Which residue on this patch of protein would you notice first? Perhaps a histidine in a helix, with a tyrosine just before it in the chain and a threonine just after. It is aromatic and polar at once, so a partner can stack against it, hydrogen-bond to it, or do both. It belongs to the target, a DUF7344 domain-containing protein from Natrialbaceae, and the question throughout is what a small binder protein should place around it. Nothing here was tested at the bench: the structures are computed, and every effect on binding is a model's prediction.

The target's sequence: MADYRSEDTEDHVTATEQGVERPVIGGRRATIDESLSLLSNRRRRDVLYRLSEADVTSVDSLAATIAAREASVPAEQLSADDRERVRIELYHTHLPKLADRGLIEYDDRSGTVRWTAPTDVLESLLECCYELETET

The starting binder's sequence: SYYYYGPYGPYYVDDNGRLFLVPIESGKYQVYRHDAENPNDTLELIEEFEPDQYEEALEFFKEKVEEAEQ

Co-folded model of the target and the binder:
Amino acid sequence: MADYRSEDTEDHVTATEQGVERPVIGGRRATIDESLSLLSNRRRRDVLYRLSEADVTSVDSLAATIAAREASVPAEQLSADDRERVRIELYHTHLPKLADRGLIEYDDRSGTVRWTAPTDVLESLLECCYELETET
Amino acid sequence: SYYYYGPYGPYYVDDNGRLFLVPIESGKYQVYRHDAENPNDTLELIEEFEPDQYEEALEFFKEKVEEAEQ
Repeated sequence: MADYRSEDTEDHVTATEQGVERPVIGGRRATIDESLSLLSNRRRRDVLYRLSEADVTSVDSLAATIAAREASVPAEQLSADDRERVRIELYHTHLPKLADRGLIEYDDRSGTVRWTAPTDVLESLLECCYELETET
Repeated sequence: SYYYYGPYGPYYVDDNGRLFLVPIESGKYQVYRHDAENPNDTLELIEEFEPDQYEEALEFFKEKVEEAEQ
């Protein structure tokens, strides 16, 4: 029989009574350095932009959207080679990196990508990137 | 179609990065390199092989792995 206990009540209590508003720093993704590393690639930012709007998407949809933006064409005019290059990069680098940091859940059988729980730092920096990249 | 991490082809990992041999939709094979020092995480396409060249692609990949190990 599993020995799980809901034990967290006492461990959580003391820090919050000090009246300090702090973001919850869960896991390894909370630091500024990690956030900047995650934001250092335009295709990875495009993934994050899409998920902040939709919560759930697919590798195929992401690849098509990113490739179309890069080629400045509607999706129906997009070459299969351009889409496939983006898909390969997403599959082999960006999505694994985001999943390892707990930002997404990625089902490689279905290609489903789901947004989980970004930190306040990442969200703030992402919003800044979005404003700068889409302002013009 | 999808590309899966792992069982869809050999890959090699060390402190400097990764090497992948990937089958693509056209039936061709591509060898990519990822540089671990670049937080950008873009992939470098090193070489591409025709659908009937799997053995050549695998041999090229093994040579790149041997170079990375030295």

That histidine is His92 of the target, between Tyr91 and Thr93. Around it lie the target's Ile88, Leu95 and Pro96, which are greasy, and charged residues of both signs: Glu84 and Glu89, Arg44, Arg87 and Lys97. In the starting model, the binder's Phe20 and Val22, both on a strand, pack against His92. Its Tyr5 lies on Tyr91, Tyr32 on Ile88 and His34 on Thr93. A binder loop adds Asn40 beside the target's Asn41, Asp41 paired with Arg44 and Lys97, and Leu43 among Ile88, Glu89 and Thr93. This design is the first incumbent, and each candidate is judged against whichever incumbent stands at the time.

What happens if two binder loop residues change together, Y5H and E25Y? Prediction: the effect is neutral, and the incumbent stays. Tyr5 gives up its packing on Tyr91, and His5 makes only slight contact with Arg87. Glu25 had a salt bridge with Arg87 but also sat near the like-charged Glu84; Tyr25 instead meets Ala80 and Asp81. The binder shifts, and Tyr11 gains contact with His92. Gains and losses may offset each other, though the pair cannot be separated.

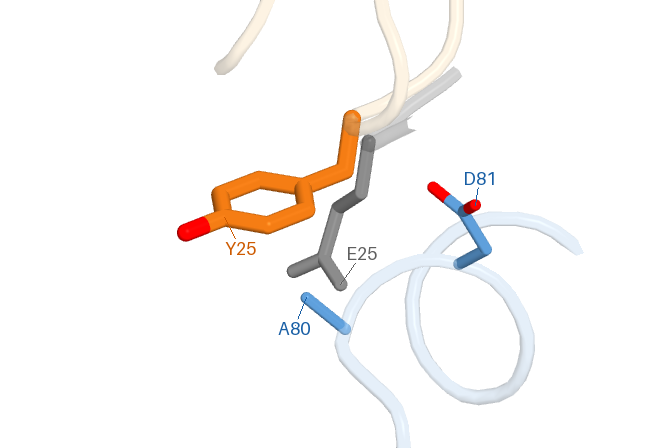
Close-up of E25Y near the target's Ala80 and Asp81, with the old side chain in gray, the new one in orange and the target's residues in blue. Only one of the repeated predictions is pictured each time, with dashes for its possible hydrogen bonds; the text counts only contacts that most of the models share.

Now take the loop that meets Asn41 and Ile88. What do N40D and L43K do? Prediction: this pair is expected to hurt binding, and the incumbent stays. Asn40 had hydrogen bonds and packing with Asn41, while Leu43 packed on Ile88, Glu89 and Thr93. The model finds no dependable placement for the candidate. Lysine's charge probably suits greasy Ile88 poorly, but the result belongs to both replacements.

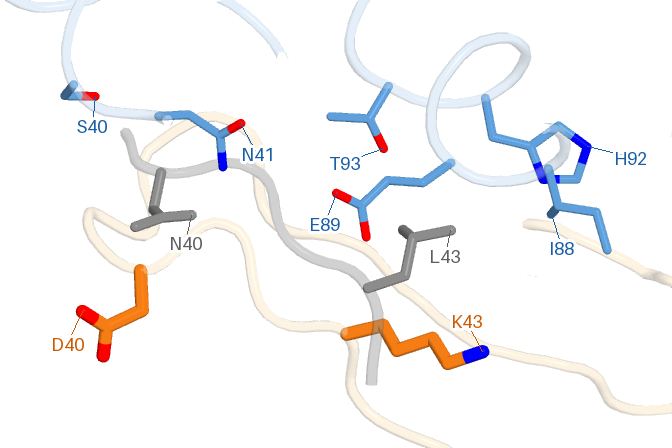
Close-up of N40D and L43K near the target's Asn41, Ile88, Glu89 and Thr93.

Can aromatic character be moved around, with Y4H and T42F? Prediction: the modelled interface deteriorates, so the incumbent is kept. In the incumbent, Tyr4 has no lasting contact with the target, and Thr42 only grazes Asn41 and Glu89. The candidate has no reliable pose, and the old contacts do not explain why.

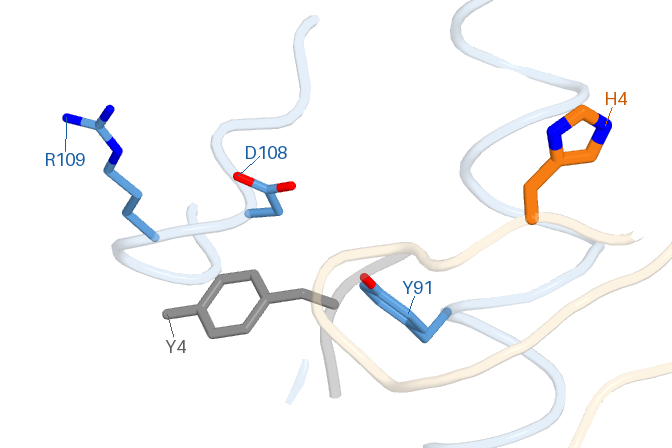
Close-up of Y4H, laid onto the earlier design's pose, near the target's Tyr91, Asp108 and Arg109.

Suppose a strand residue and a loop residue both change: H34T and L43K. Does the interface tolerate it? Prediction: the effect is negative, and the incumbent stands. His34 had packed on Thr93, and Leu43 on Ile88, Glu89 and Thr93. Threonine is smaller and lacks an aromatic ring, and lysine brings a charge; either could weaken packing here. With no trustworthy pose, neither can be singled out.

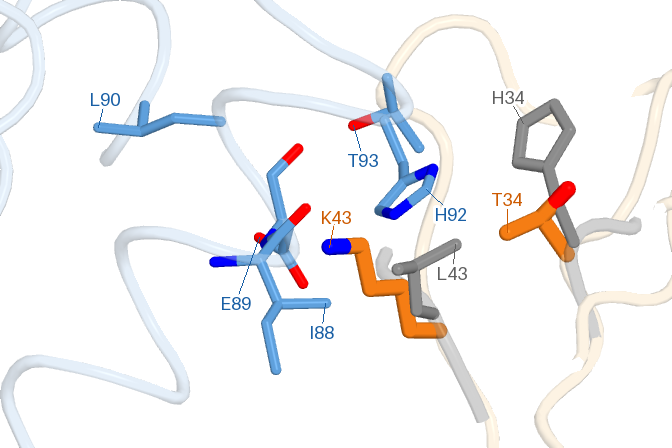
Close-up of H34T and L43K, laid onto the earlier design's pose, near the target's Ile88, Glu89 and Thr93.

What about I24M on the strand, joined with L43R in the loop? Prediction: the pair is expected to diminish binding, and the incumbent remains. Ile24 packs on Glu84, and methionine is still nonpolar. Arginine is the larger chemical change, placing a charge where Leu43 met Ile88. That makes it the likelier problem, but only as an inference, since the candidate has no well-defined pose.

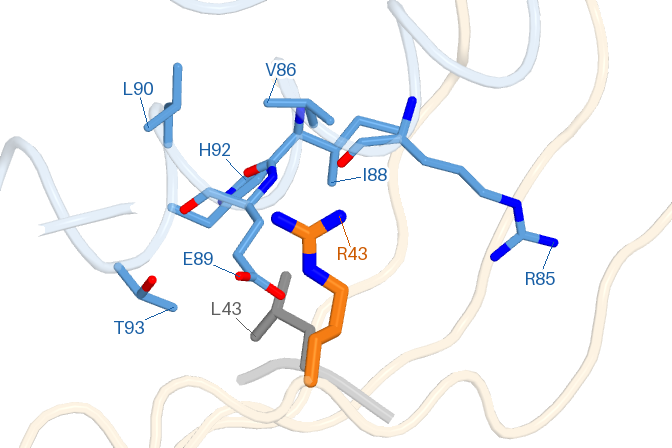
Close-up of L43R, laid onto the earlier design's pose, near the target's Ile88, Glu89 and Thr93.

Here are two conservative replacements: Y32F removes a hydroxyl, and D41E lengthens an acid while keeping its charge. Are they mild enough? Prediction: the candidate is expected to hurt binding, and the incumbent holds. Tyr32 had packed on Ile88; Asp41 had salt bridges with Arg44 and Lys97, plus a backbone hydrogen bond to Thr93. The longer acid may fit this spot less well, but the model gives no firm pose to confirm it.

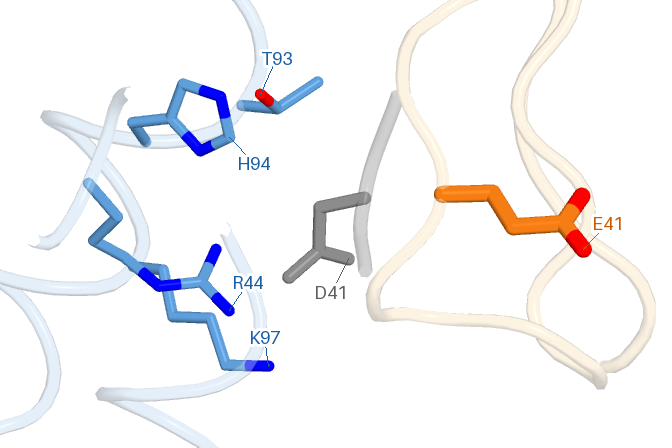
Close-up of D41E, laid onto the earlier design's pose, near the target's Arg44, Thr93 and Lys97.

Back in the same loop, what if N40R adds bulk and charge while L43A trims a side chain? Prediction: binding is diminished, and the incumbent survives. Asn40's contacts with Asn41 and Leu43's packing are both put at risk. Alanine is nonpolar but small, so it can cover less of Ile88. Arginine may contribute as well, and no settled pose separates the two.

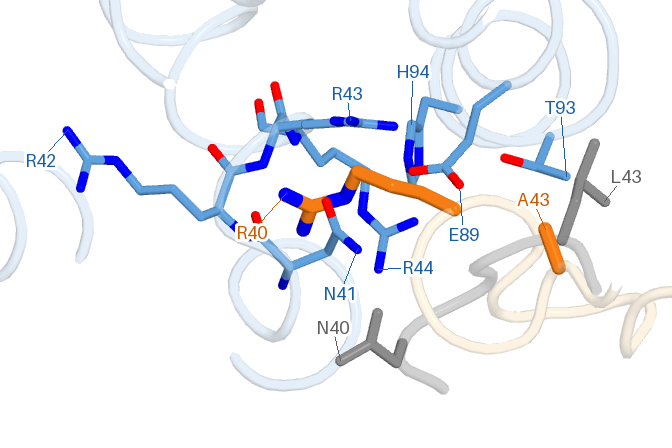
Close-up of N40R and L43A, laid onto the earlier design's pose, near the target's Asn41, Arg43, Glu89 and Thr93.

Does it matter what happens away from the main contacts, with N16G and L45F? Prediction: there is next to no effect, and the incumbent stays. Asn16 touches nothing on the target before or after the change. Leu45 only skims Arg85, and Phe45 has no steady contact at all. Little was there to lose.

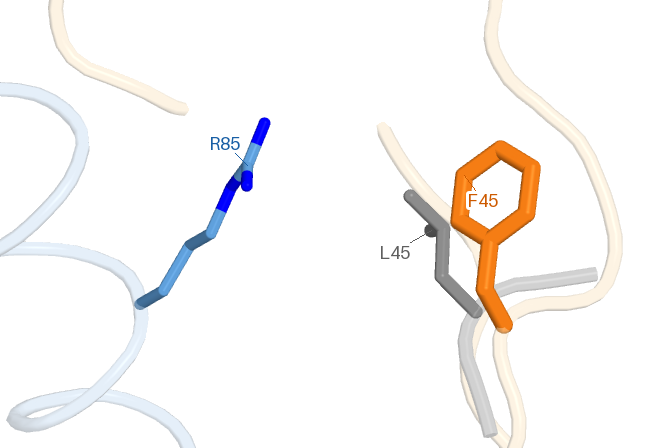
Close-up of L45F near the target's Arg85.

Next, Y8E puts an acid in the loop near Tyr91, and R18A removes a positive charge from a strand. Which way does this go? Prediction: the effect is strongly positive, and this candidate becomes the new incumbent, so both replacements carry forward. Tyr8 had only brushed Tyr91. Glu8 forms a salt bridge with Arg87, hydrogen-bonds to His92 and packs on Tyr91 and His92. Position 18 touches nothing either way. Opposite charges plausibly favor Glu8, but the binder also shifts, and R18A was never tried alone.

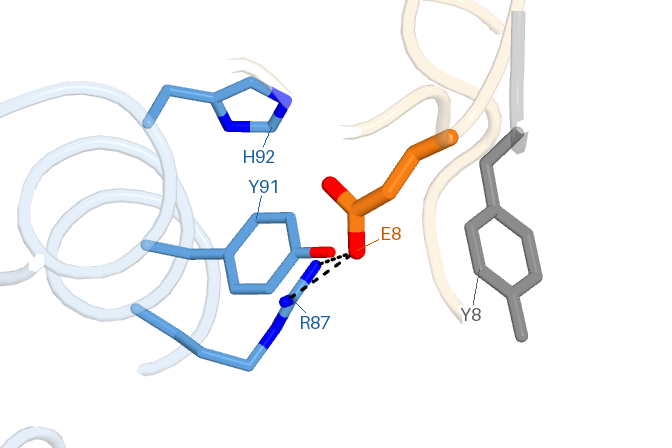
Close-up of Y8E near the target's Arg87, Tyr91 and His92.

With that incumbent in place, what do Y2D in the loop and F20V on the strand do? Prediction: the modelled interface deteriorates badly, and the incumbent is unchanged. Tyr2 had made only a light touch on Pro96, whereas Phe20 packed on His92. Valine is smaller and has no ring to set against the histidine, which may matter, but the pose is unreliable and the replacements came together.

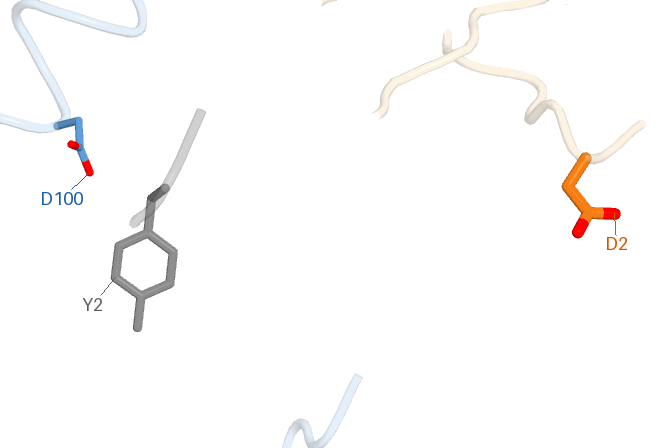
Close-up of Y2D, laid onto the earlier design's pose, near the target's Asp100.

Now a single replacement, G6L, in the loop between Tyr5 and Pro7. What can one glycine do? Prediction: it is expected to help greatly, and G6L joins Y8E and R18A in the incumbent. Leu6 itself only grazes Tyr91 and His92. The larger changes are next door: Tyr4 now packs on Thr93, while Tyr5 packs on Tyr91 and makes a backbone hydrogen bond to His92. Glu8, in exchange, loses its salt bridge with Arg87. Glycine is the most flexible residue, so leucine may steady the loop.

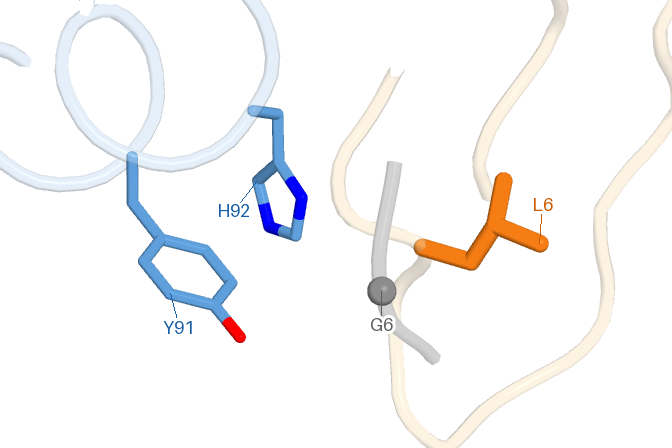
Close-up of G6L near the target's Tyr91 and His92.

Does the new incumbent accept D14K on a strand with N40D in the loop? Prediction: binding is strongly diminished, and the incumbent stays. Residue 14 has no target contact before or after. Asp40 keeps the backbone hydrogen bond to Asn41 but loses the packing. The binder shifts, and the contacts of Tyr4 and Tyr5 with Thr93, Tyr91 and His92 disappear. Which replacement causes this is unclear.

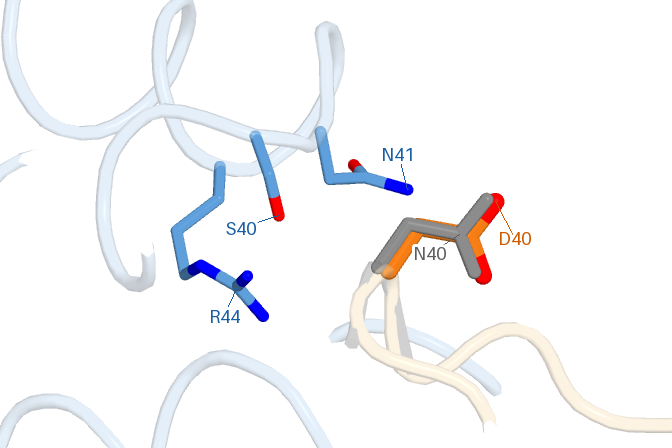
Close-up of N40D near the target's Ser40, Asn41 and Arg44.

Try Y4H together with E25R, which reverses a charge. Is Glu84 a good neighbor for arginine? Prediction: the effect is heavily negative, and the incumbent remains. Arg25 does keep its contacts with Glu84 and gains a salt bridge with Asp60, but it also sits near the like-charged Arg87. His4 loses the packing on Thr93, and Tyr5 loses Tyr91 and His92. New charge pairing does not appear to make up for the lost aromatic contacts.

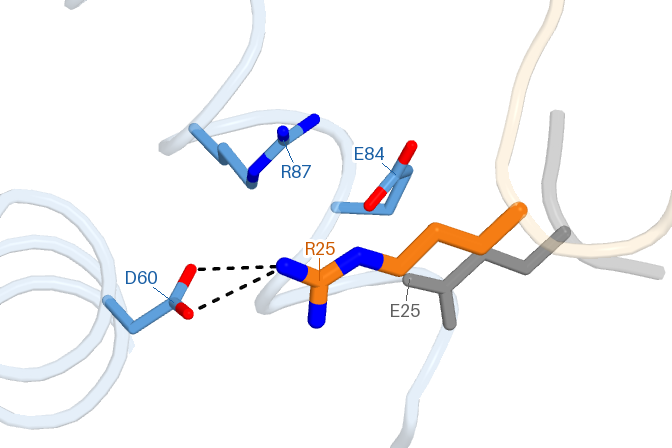
Close-up of E25R near the target's Asp60, Glu84 and Arg87.

What if two tyrosines become arginines, Y5R in the loop and Y32R on the strand? Prediction: the candidate is expected to hurt binding severely, and the incumbent stands. Tyr5 packed on Tyr91, Leu95, Pro96 and Tyr106, and Tyr32 on Ile88. These are largely greasy or aromatic surroundings, where a charged side chain is probably a poor substitute. No dependable pose shows which loss weighs more.

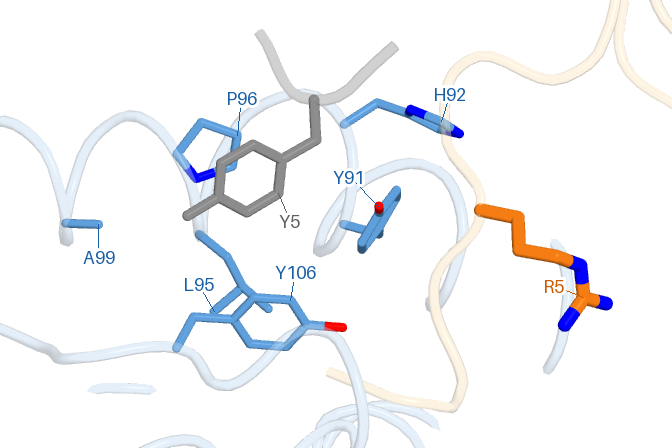
Close-up of Y5R, laid onto the earlier design's pose, near the target's Tyr91, Leu95, Pro96 and Tyr106.

Position 43 has so far changed only alongside something else. What does the gentle L43M do alone? Prediction: the modelled interface deteriorates sharply, and the incumbent is kept. Yet Met43 retains every contact of Leu43 and adds His92. The losses are elsewhere: Tyr5 leaves Leu95, and Glu25 leaves Glu84. Methionine's different shape may disturb the fit, but the local contacts do not explain so large an effect.

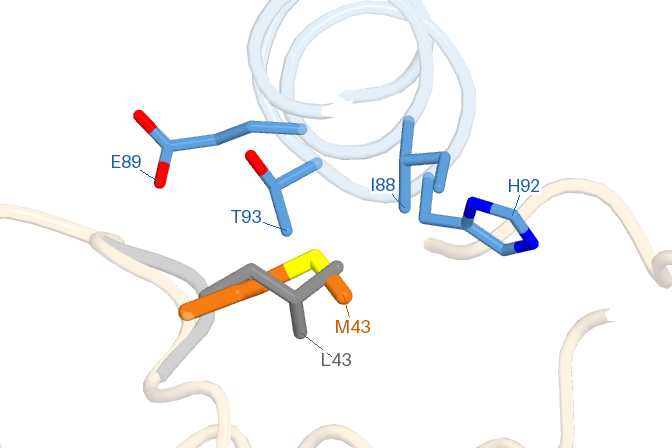
Close-up of L43M near the target's Ile88, Glu89, His92 and Thr93.

Y4F, also alone, removes just one hydroxyl. Is the ring enough? Prediction: it is expected to hurt greatly, so the incumbent holds. Phe4 still packs on Thr93 and even adds His92. Meanwhile His34 loses Thr93, and the backbone of Pro39 loses its hydrogen bond to Arg44. The hydroxyl may matter, although no contact listed for Tyr4 shows how.

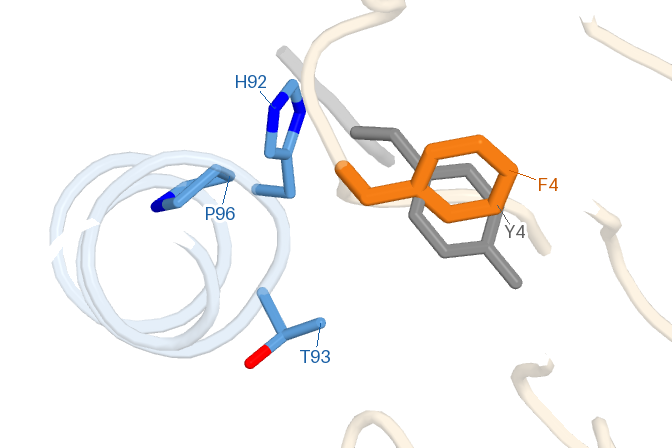
Close-up of Y4F near the target's His92, Thr93 and Pro96.

Finally, D41Y replaces an acid with a large aromatic ring. Can it do the acid's work? Prediction: binding is greatly diminished, and the incumbent stays. Asp41 had salt bridges with Arg44 and Lys97. Tyrosine is normally uncharged and cannot replace them, which is a likely reason, though the candidate lacks a reliable pose.

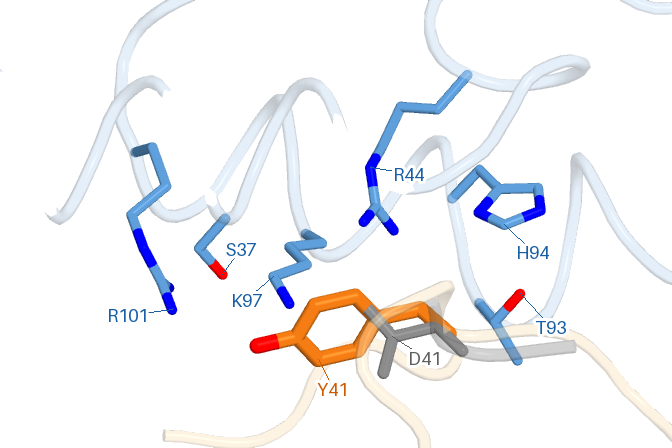
Close-up of D41Y, laid onto the earlier design's pose, near the target's Arg44, Thr93 and Lys97.

So the overall best design carries Y8E, R18A and G6L, and its predicted improvement over the start is large.

The final binder's sequence: SYYYYLPEGPYYVDDNGALFLVPIESGKYQVYRHDAENPNDTLELIEEFEPDQYEEALEFFKEKVEEAEQ

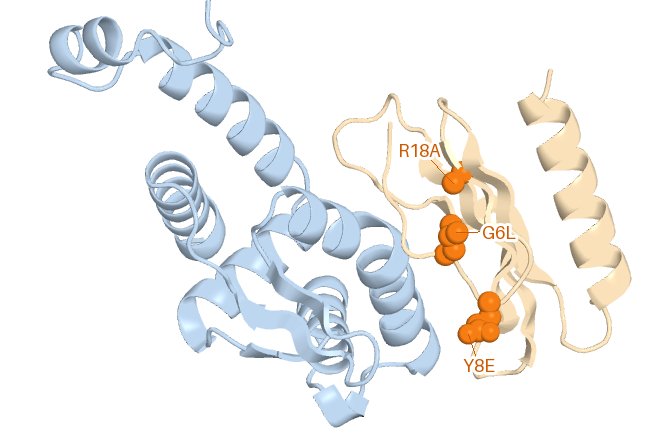
The whole final complex, with the target in pale blue, the binder in pale orange and the side chains that differ from the start as orange spheres.

What, then, does this target want from a binder? The predictions favor aromatic residues around Tyr91, His92 and Thr93. Tyrosine at position 4 has the clearest support, since even phenylalanine alone is predicted to cost a great deal. Tyrosine at position 5 suits the greasy pocket of Tyr91, Leu95, Pro96 and Tyr106 in the final model; arginine there fared badly, but only alongside Y32R, and histidine was neutral in the starting design alongside E25Y. Phe20 on His92 and Tyr32 on Ile88 also look worth keeping, on evidence from paired replacements only.

In the loop, the predictions favor a short acid at position 41, facing Arg44 and Lys97. Tyrosine alone fails there, while glutamate was tried only with Y32F. Position 43 favors leucine: methionine alone is predicted to hurt, and lysine, arginine and alanine did no better in pairs. Asparagine at position 40 is the safer choice beside Asn41, though its replacements never came alone.

Leucine at position 6 is the best-supported gain, apparently through its neighbors more than its own contacts. Glutamate at position 8 arrived with R18A, and its salt bridge did not last, so its own share is unknown. What to avoid? Above all, charge in the greasy parts of the site, and the assumption that a similar side chain, or one that keeps its contacts, will be harmless.